Interviewer: The target is flavodoxin from Campylobacterales.

Target sequence: MATAIFYASSTGNTEEIASKIIDKLGLEDSYNITDNQEDVKKIADYDKVVIATSTWGDGDLQDDWDEAWDEFQKIDFSNKTVALVALGDQEGYDDTFVNSLGTMYEQVSKQGANVIGFTSTNGYEFEESTAVQDDKFVGLVIDEDNQDDLTDERIDNWSEQIKADIL

Starting nanobody sequence: QVQLQESGGGLVQPGGSLRLSCAASGFTGSGNYMSWVRQAPGEGREWVSSIALITGSLYYADSVKGRFTIARDNVKNTLYLLMDSLKSDDTAVYYCARGSYRGGVPIFLYWGQGTQVTVSS

Designer: The structures, and every verdict on whether a change helps, harms or preserves binding, are computed rather than measured.

Interviewer: Numbering each chain sequentially, what do the binder changes Ser30Ala in CDR1 and Arg102Ile in CDR3 do?

Designer: They are predicted to be damaging, so the starting design remains the parent. Binder Ser30 hydrogen-bonds to target Glu28, and Arg102 to that residue's backbone. Neither new side chain can hydrogen-bond, which may explain the loss, but the mutant has no reliable pose to inspect.

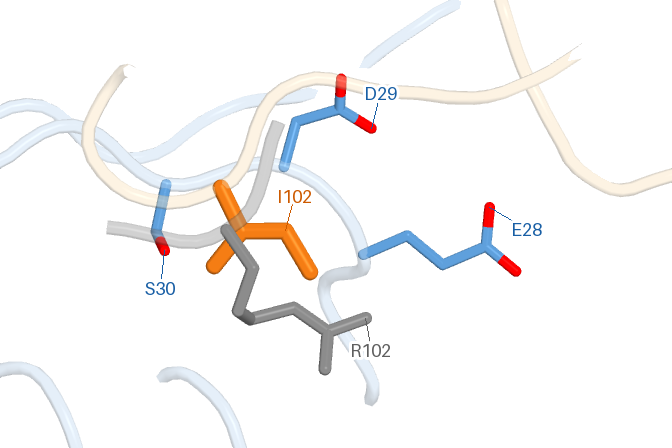
Arg102Ile on the parent's pose, with the old side chain gray, the new one orange, and target Glu28, Asp29 and Ser30 blue. Throughout, dashed lines are the polar contacts of just the one model drawn; the discussion ignores those that don't recur across predictions.

Interviewer: What about binder Ser30Lys alone?

Designer: That is a predicted gain, and the mutant becomes the parent. The serine's hydrogen bond to Glu28, in a target loop, gives way to a salt bridge, and the lysine also rests against the glutamate. Its length and positive charge plausibly suit this acidic spot.

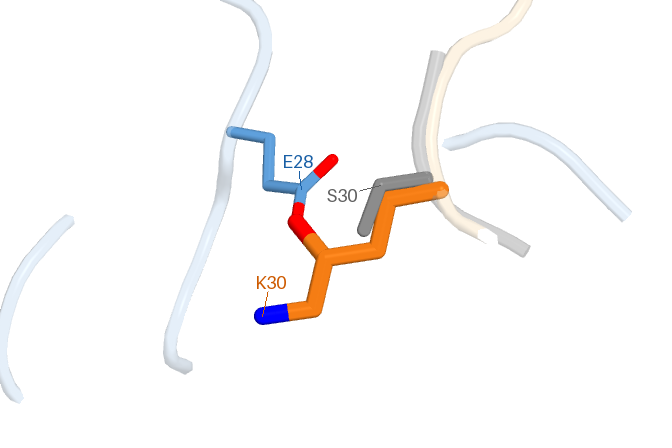
Ser30Lys beside target Glu28.

Interviewer: How does Thr55Leu in CDR2 fare with Gly103Arg in CDR3?

Designer: The pair is predicted to be advantageous, and both changes carry forward. Leu55 gives up a hydrogen bond to target Asp45 but lies against Asp45 and Tyr46, while binder Ile54 picks up contact with target Met1. Arg103 keeps the glycine's backbone hydrogen bonds to Ser30, in a target strand, and adds a salt bridge to Glu15, in a target helix. Either change could account for the gain.

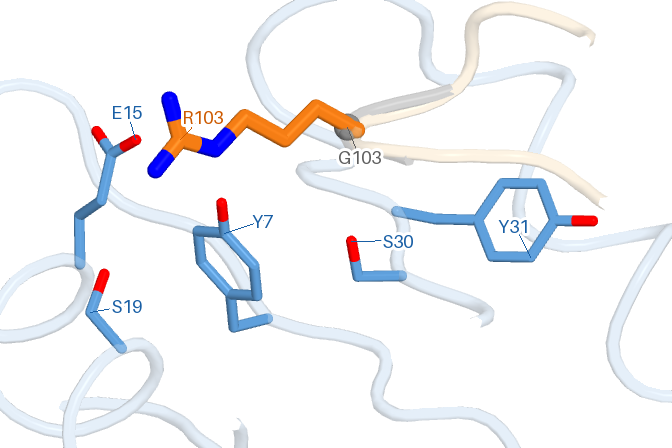
Gly103Arg with target Tyr7, Glu15, Ser19, Ser30 and Tyr31.

Interviewer: And Tyr33Arg, in CDR1?

Designer: It brings a large predicted loss. The parent's tyrosine sits against Asp45, in a target helix, and hydrogen-bonds to it. Arginine might seem a natural partner for aspartate, yet no convincing complex emerges. I infer that charge cannot replace the ring's shape and the placement of its hydroxyl.

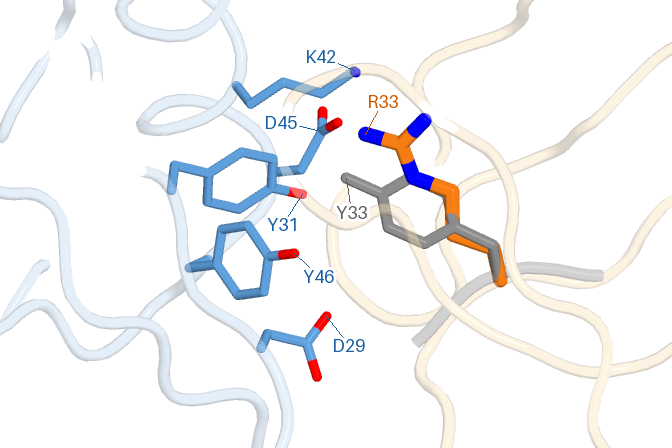
Tyr33Arg on the parent's pose, near target Tyr31, Asp45 and Tyr46.

Interviewer: What happens with Tyr59Lys in CDR2?

Designer: This is predicted to be severely damaging. Binder Tyr59 lies against target Lys42 and Asp45 and hydrogen-bonds to the aspartate. The mutant cannot be placed with confidence. A lysine would remove the flat ring and bring positive charge near Lys42, perhaps offsetting any attraction to Asp45.

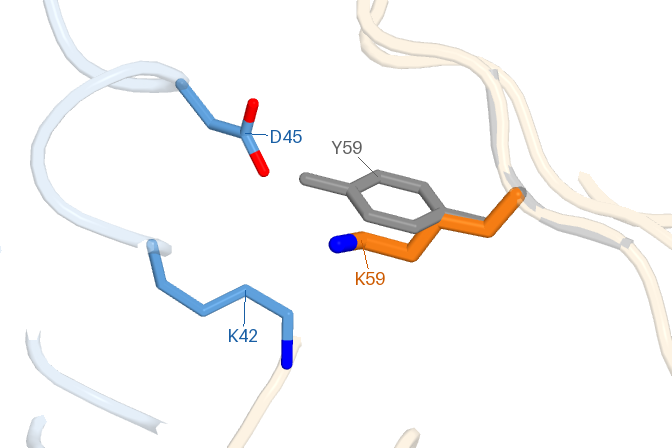
Tyr59Lys on the parent's pose, beside target Lys42 and Asp45.

Interviewer: Suppose Tyr33Lys comes with Tyr101His and Gly104Phe in CDR3?

Designer: The predicted loss is large, and the binding mode is unresolved. In the parent, Tyr101 and Gly104 pair backbone to backbone with target Ser30, and the Tyr101 ring contacts target Tyr31 and Lys42. These changes could disturb both that pairing and the hold of Tyr33 on target Asp45, so none can be singled out.

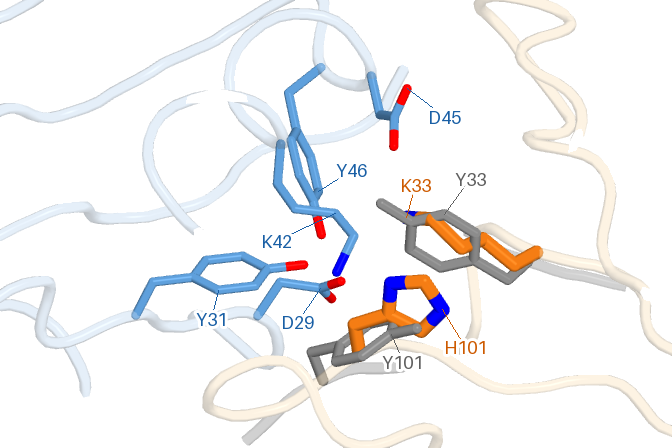
Tyr101His and Tyr33Lys on the parent's pose, near target Tyr31, Lys42 and Asp45.

Interviewer: How about Tyr59Met, Arg102Lys and Gly104Leu?

Designer: Together they are predicted to be very damaging, leaving no dependable pose. Binder Arg102 only brushes target Glu28 and Ser30 in this parent, so its conservative replacement seems the weakest suspect. Methionine lacks the hydroxyl that Tyr59 offers target Asp45, and leucine may crowd the backbone pairing at binder position 104.

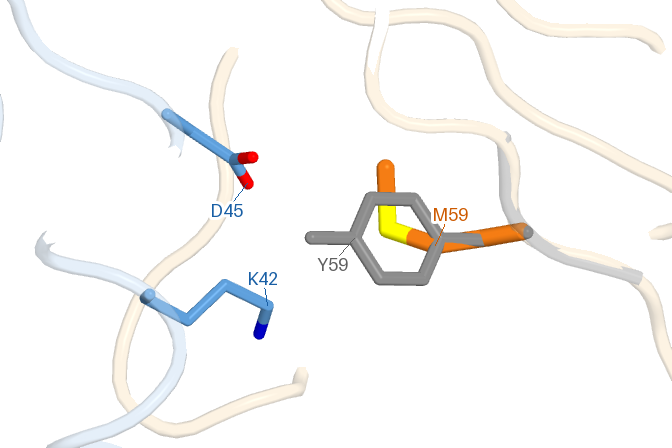
Tyr59Met on the parent's pose, beside target Lys42 and Asp45.

Interviewer: What comes of Tyr33Val with the CDR2 changes Ala52Arg and Tyr59His?

Designer: A heavy predicted loss. All the original residues touch target Asp45, with the tyrosines also hydrogen-bonding to it. The mutant's placement is uncertain, but shrinking the tyrosines while putting a long arginine in an alanine's space probably dismantles the fit around that aspartate.

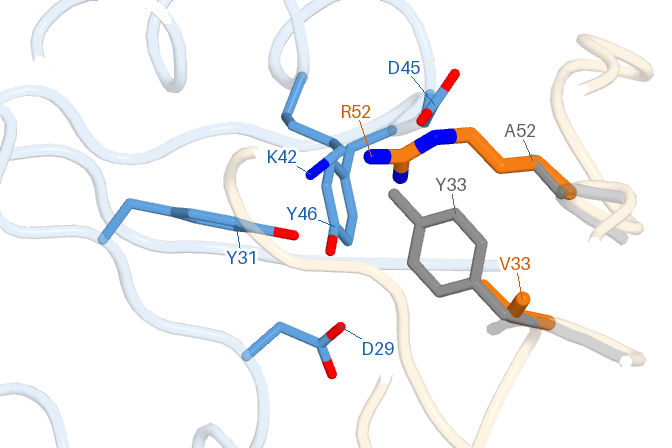
Tyr33Val and Ala52Arg on the parent's pose, near target Lys42, Asp45 and Tyr46.

Interviewer: And Leu55Ser and Ser57Asn in CDR2, with Leu109Tyr in CDR3?

Designer: That combination is predicted to be advantageous and becomes the parent. Ser55 loses the leucine's contact with target Tyr46 but restores a hydrogen bond to Asp45, and Asn57 preserves the bond its predecessor makes there. Tyr109 grazes target Glu28, where leucine has no steady contact. Small polar side chains suit a carboxylate, though the gain cannot be assigned to one change.

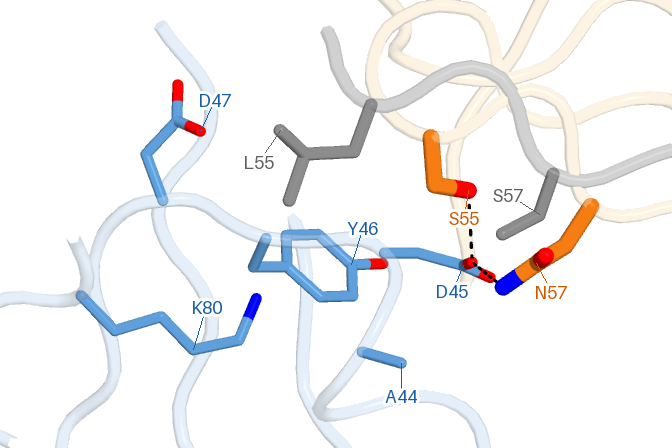
Leu55Ser and Ser57Asn with target Ala44, Asp45, Tyr46 and Asp47.

Interviewer: What does Gly104Arg do by itself?

Designer: It is predicted to be highly damaging, with no trustworthy model of the complex. Binder Gly104 bonds to target Ser30 through its backbone, as arginine could in principle. The likely difficulty is that this close approach needs glycine's small size or its unusual backbone freedom. That fits the losses in the mutants carrying phenylalanine or leucine here.

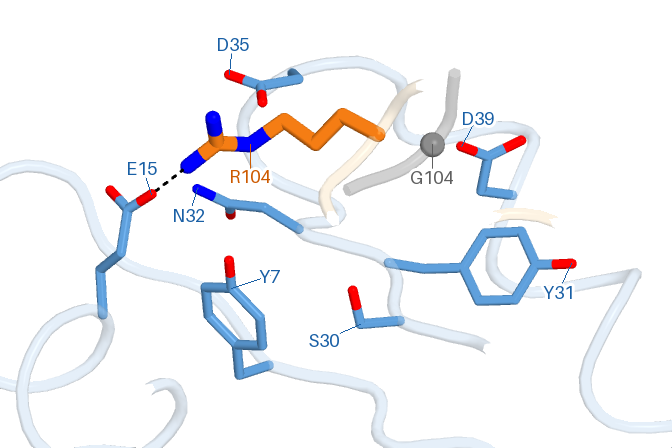
Gly104Arg with target Tyr7, Glu15, Ser30, Tyr31 and Asp35.

Interviewer: How do Gly31Lys in CDR1, Tyr59Arg and Ser100Gly in CDR3 fare together?

Designer: They give a large predicted loss and no clear pose. Binder Gly31 scarcely reaches target Glu28, whereas Ser100 rests against it and hydrogen-bonds to target Asp29. Removing that serine's hydroxyl may matter, as may losing the Tyr59 ring, whose replacement by lysine is costly on its own.

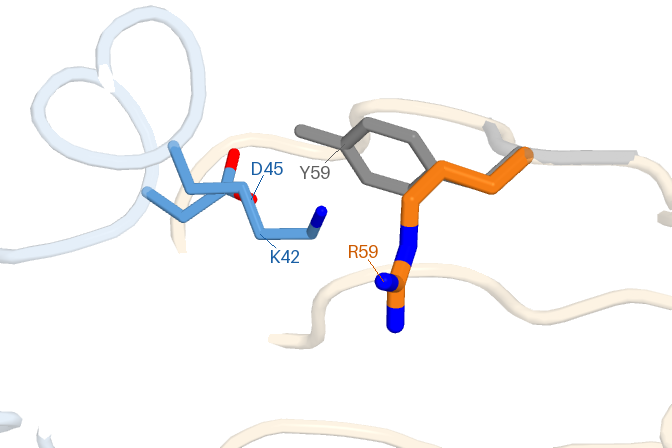
Tyr59Arg on the parent's pose, beside target Lys42 and Asp45.

Interviewer: What about Lys30Asp, Ser55Tyr and Tyr109His?

Designer: They are predicted to be tolerated, with binding about unchanged, so the parent stays. Lys30 touches target Glu28 in this parent without the earlier salt bridge, and Asp30 keeps that contact despite bringing like charges together. Tyr55 lies against target Asp45 and hydrogen-bonds to Asp47 instead, while His109 remains marginal. Binder Asn32 also shifts its hydrogen bond from the backbone of target Asp45 to Asp29. These positions may be permissive, or the effects may cancel.

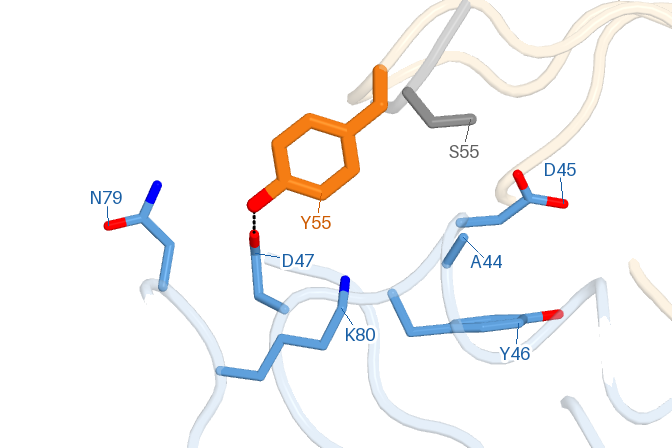
Ser55Tyr with target Ala44, Asp45, Tyr46 and Asp47.

Interviewer: And Asn32Gly in CDR1, with Tyr101Arg and Arg103Gly?

Designer: That mutant is predicted to be strongly damaging to binding, and its position on the target is undetermined. It removes the binder asparagine that touches target Ala2, the ring that meets target Tyr31 and Lys42, and the arginine that reaches target Glu15 and Ser19. The starting design has a defined pose with Gly103, so that reversal alone seems an incomplete explanation.

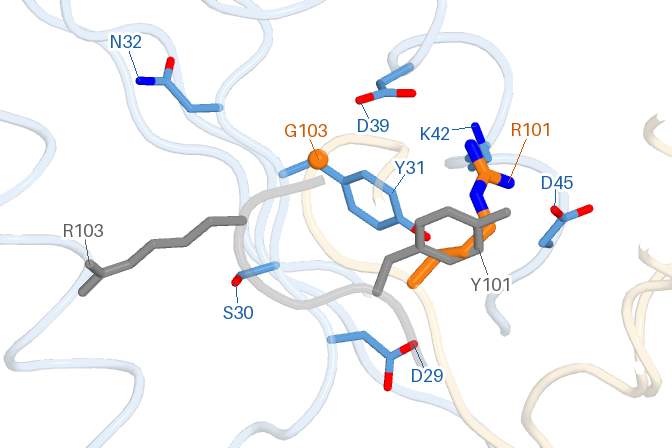
Tyr101Arg and Arg103Gly on the parent's pose, near target Ser30, Tyr31 and Lys42.

Interviewer: What follows from binder Asn32Val with Ser100Glu?

Designer: A steep predicted loss. Val32 touches target Tyr46 but lacks the asparagine's bond to the Asp45 backbone. Glu100 trades a hydrogen bond to target Asp29 for a negative charge close to both Glu28 and Asp29. Binder Ile54 and Ser55 gain some packing, but Lys30 leaves target Glu28, and Tyr33 loses its bonds to target Tyr31 and Tyr46. Repulsion and lost hydrogen bonds probably both contribute.

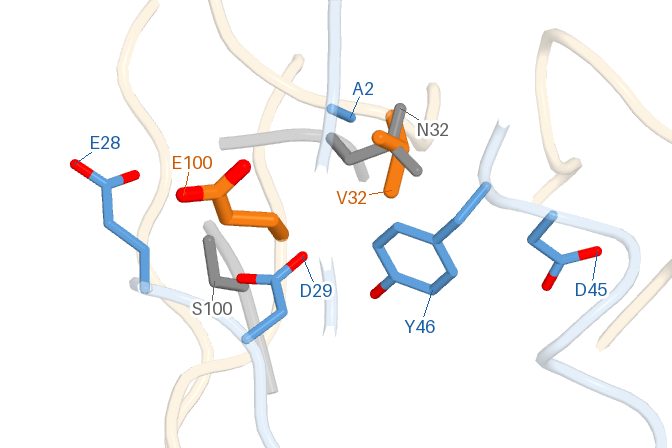
Asn32Val and Ser100Glu with target Ala2, Glu28, Asp29, Asp45 and Tyr46.

Interviewer: How about Tyr101Gly, Gly104Ile and Tyr109Phe?

Designer: These are predicted to be badly damaging, and no credible pose results. Gly101 has no ring to lay against target Tyr31 and Lys42, while Ile104 adds branched bulk where the loop meets target Ser30. Binder Tyr109 hardly contacts the target, so its lost hydroxyl is a less likely cause.

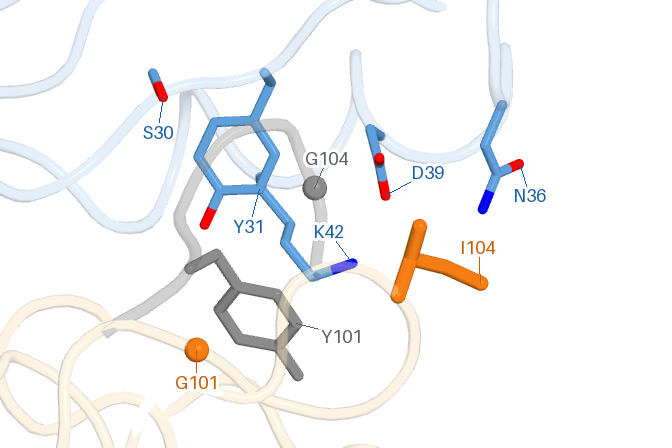
Gly104Ile and Tyr101Gly on the parent's pose, near target Ser30, Tyr31 and Lys42.

Interviewer: What is the effect of Tyr33Ile alone?

Designer: The predicted loss is large. In this parent, Tyr33 hydrogen-bonds to target Tyr31, Asp45 and Tyr46 and nestles against the latter pair. Isoleucine has neither ring nor hydroxyl, and the mutant finds no reliable placement. Taken with the arginine result, this suggests that neither hydrophobicity nor positive charge suffices here.

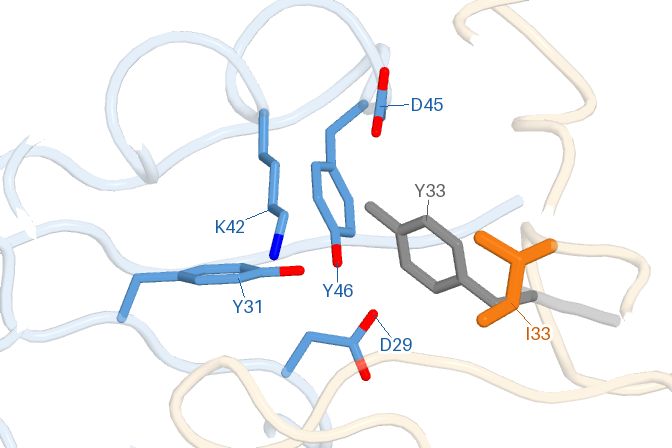
Tyr33Ile with target Tyr31, Asp45 and Tyr46.

Interviewer: And Lys30Gly, Asn57Arg and Tyr101Phe?

Designer: They are predicted to be very damaging, and the nanobody is modelled in a different pose. Arg57 abandons target Asp45 for a salt bridge with Glu91 and hydrogen bonds to Asn146 and the Asp145 backbone. Phe101 loses the strand pairing and merely skims target Glu91 and Gly92, while Gly30 grazes target Glu127. With the whole binder displaced, these contacts cannot tell us which change is responsible.

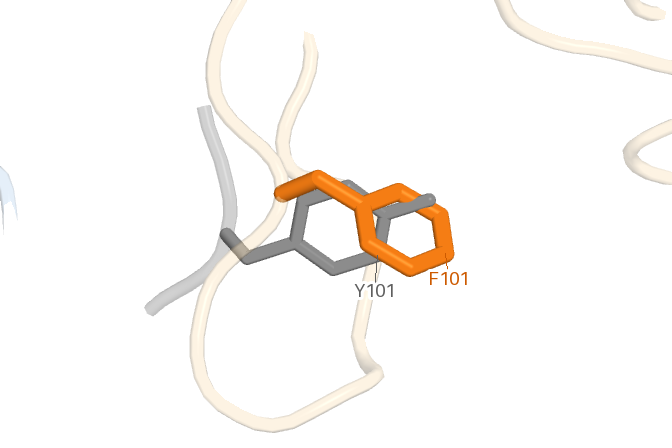
Tyr101Phe with the parent laid onto the mutant's pose, and no target residue near enough to draw.

Interviewer: Which design ranks highest overall?

Designer: The current parent, which differs from the start by Ser30Lys, Thr55Ser, Ser57Asn, Gly103Arg and Leu109Tyr. It represents a large predicted gain over the start, with moderate confidence in the modelled interface.

Its sequence: QVQLQESGGGLVQPGGSLRLSCAASGFTGKGNYMSWVRQAPGEGREWVSSIALISGNLYYADSVKGRFTIARDNVKNTLYLLMDSLKSDDTAVYYCARGSYRRGVPIFYYWGQGTQVTVSS

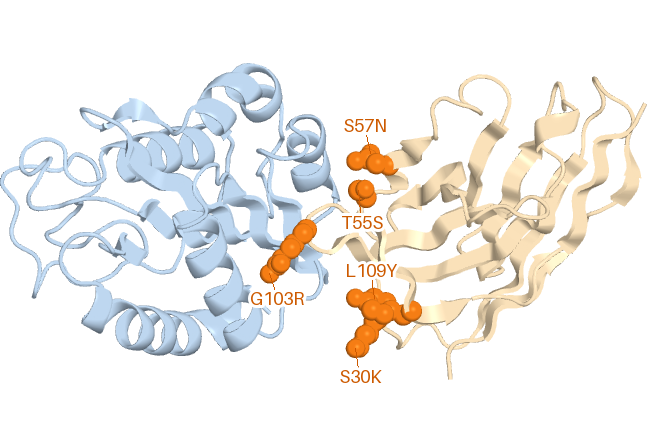
The whole final complex, with the target pale blue, the binder pale orange, and side chains that differ from the start as orange spheres.

Interviewer: What does this target want from a binder?

Designer: The predictions favor surrounding target Asp45 with neutral hydrogen-bond donors. That means tyrosines at binder positions 33 and 59, asparagine at 32 and compact polar residues at 55 and 57, with a small alanine alongside at 52. Position 55 looks adaptable, since leucine and tyrosine are both accommodated in combination with other changes.

They also favor a CDR3 backbone paired with the target strand at Ser30, with binder Tyr101 against target Tyr31 and Lys42, Ser100 bonded to target Asp29, and glycine at 104. Positive charge appears useful at the edges, where Arg103 reaches target Glu15 and Lys30 meets target Glu28, although the lysine does not seem essential.

They argue against replacing Tyr33 or Tyr59, even with basic residues that look complementary to Asp45, and against adding bulk at binder position 104. Less directly, they discourage removing Tyr101 or putting an acidic residue at 100, next to target Glu28 and Asp29.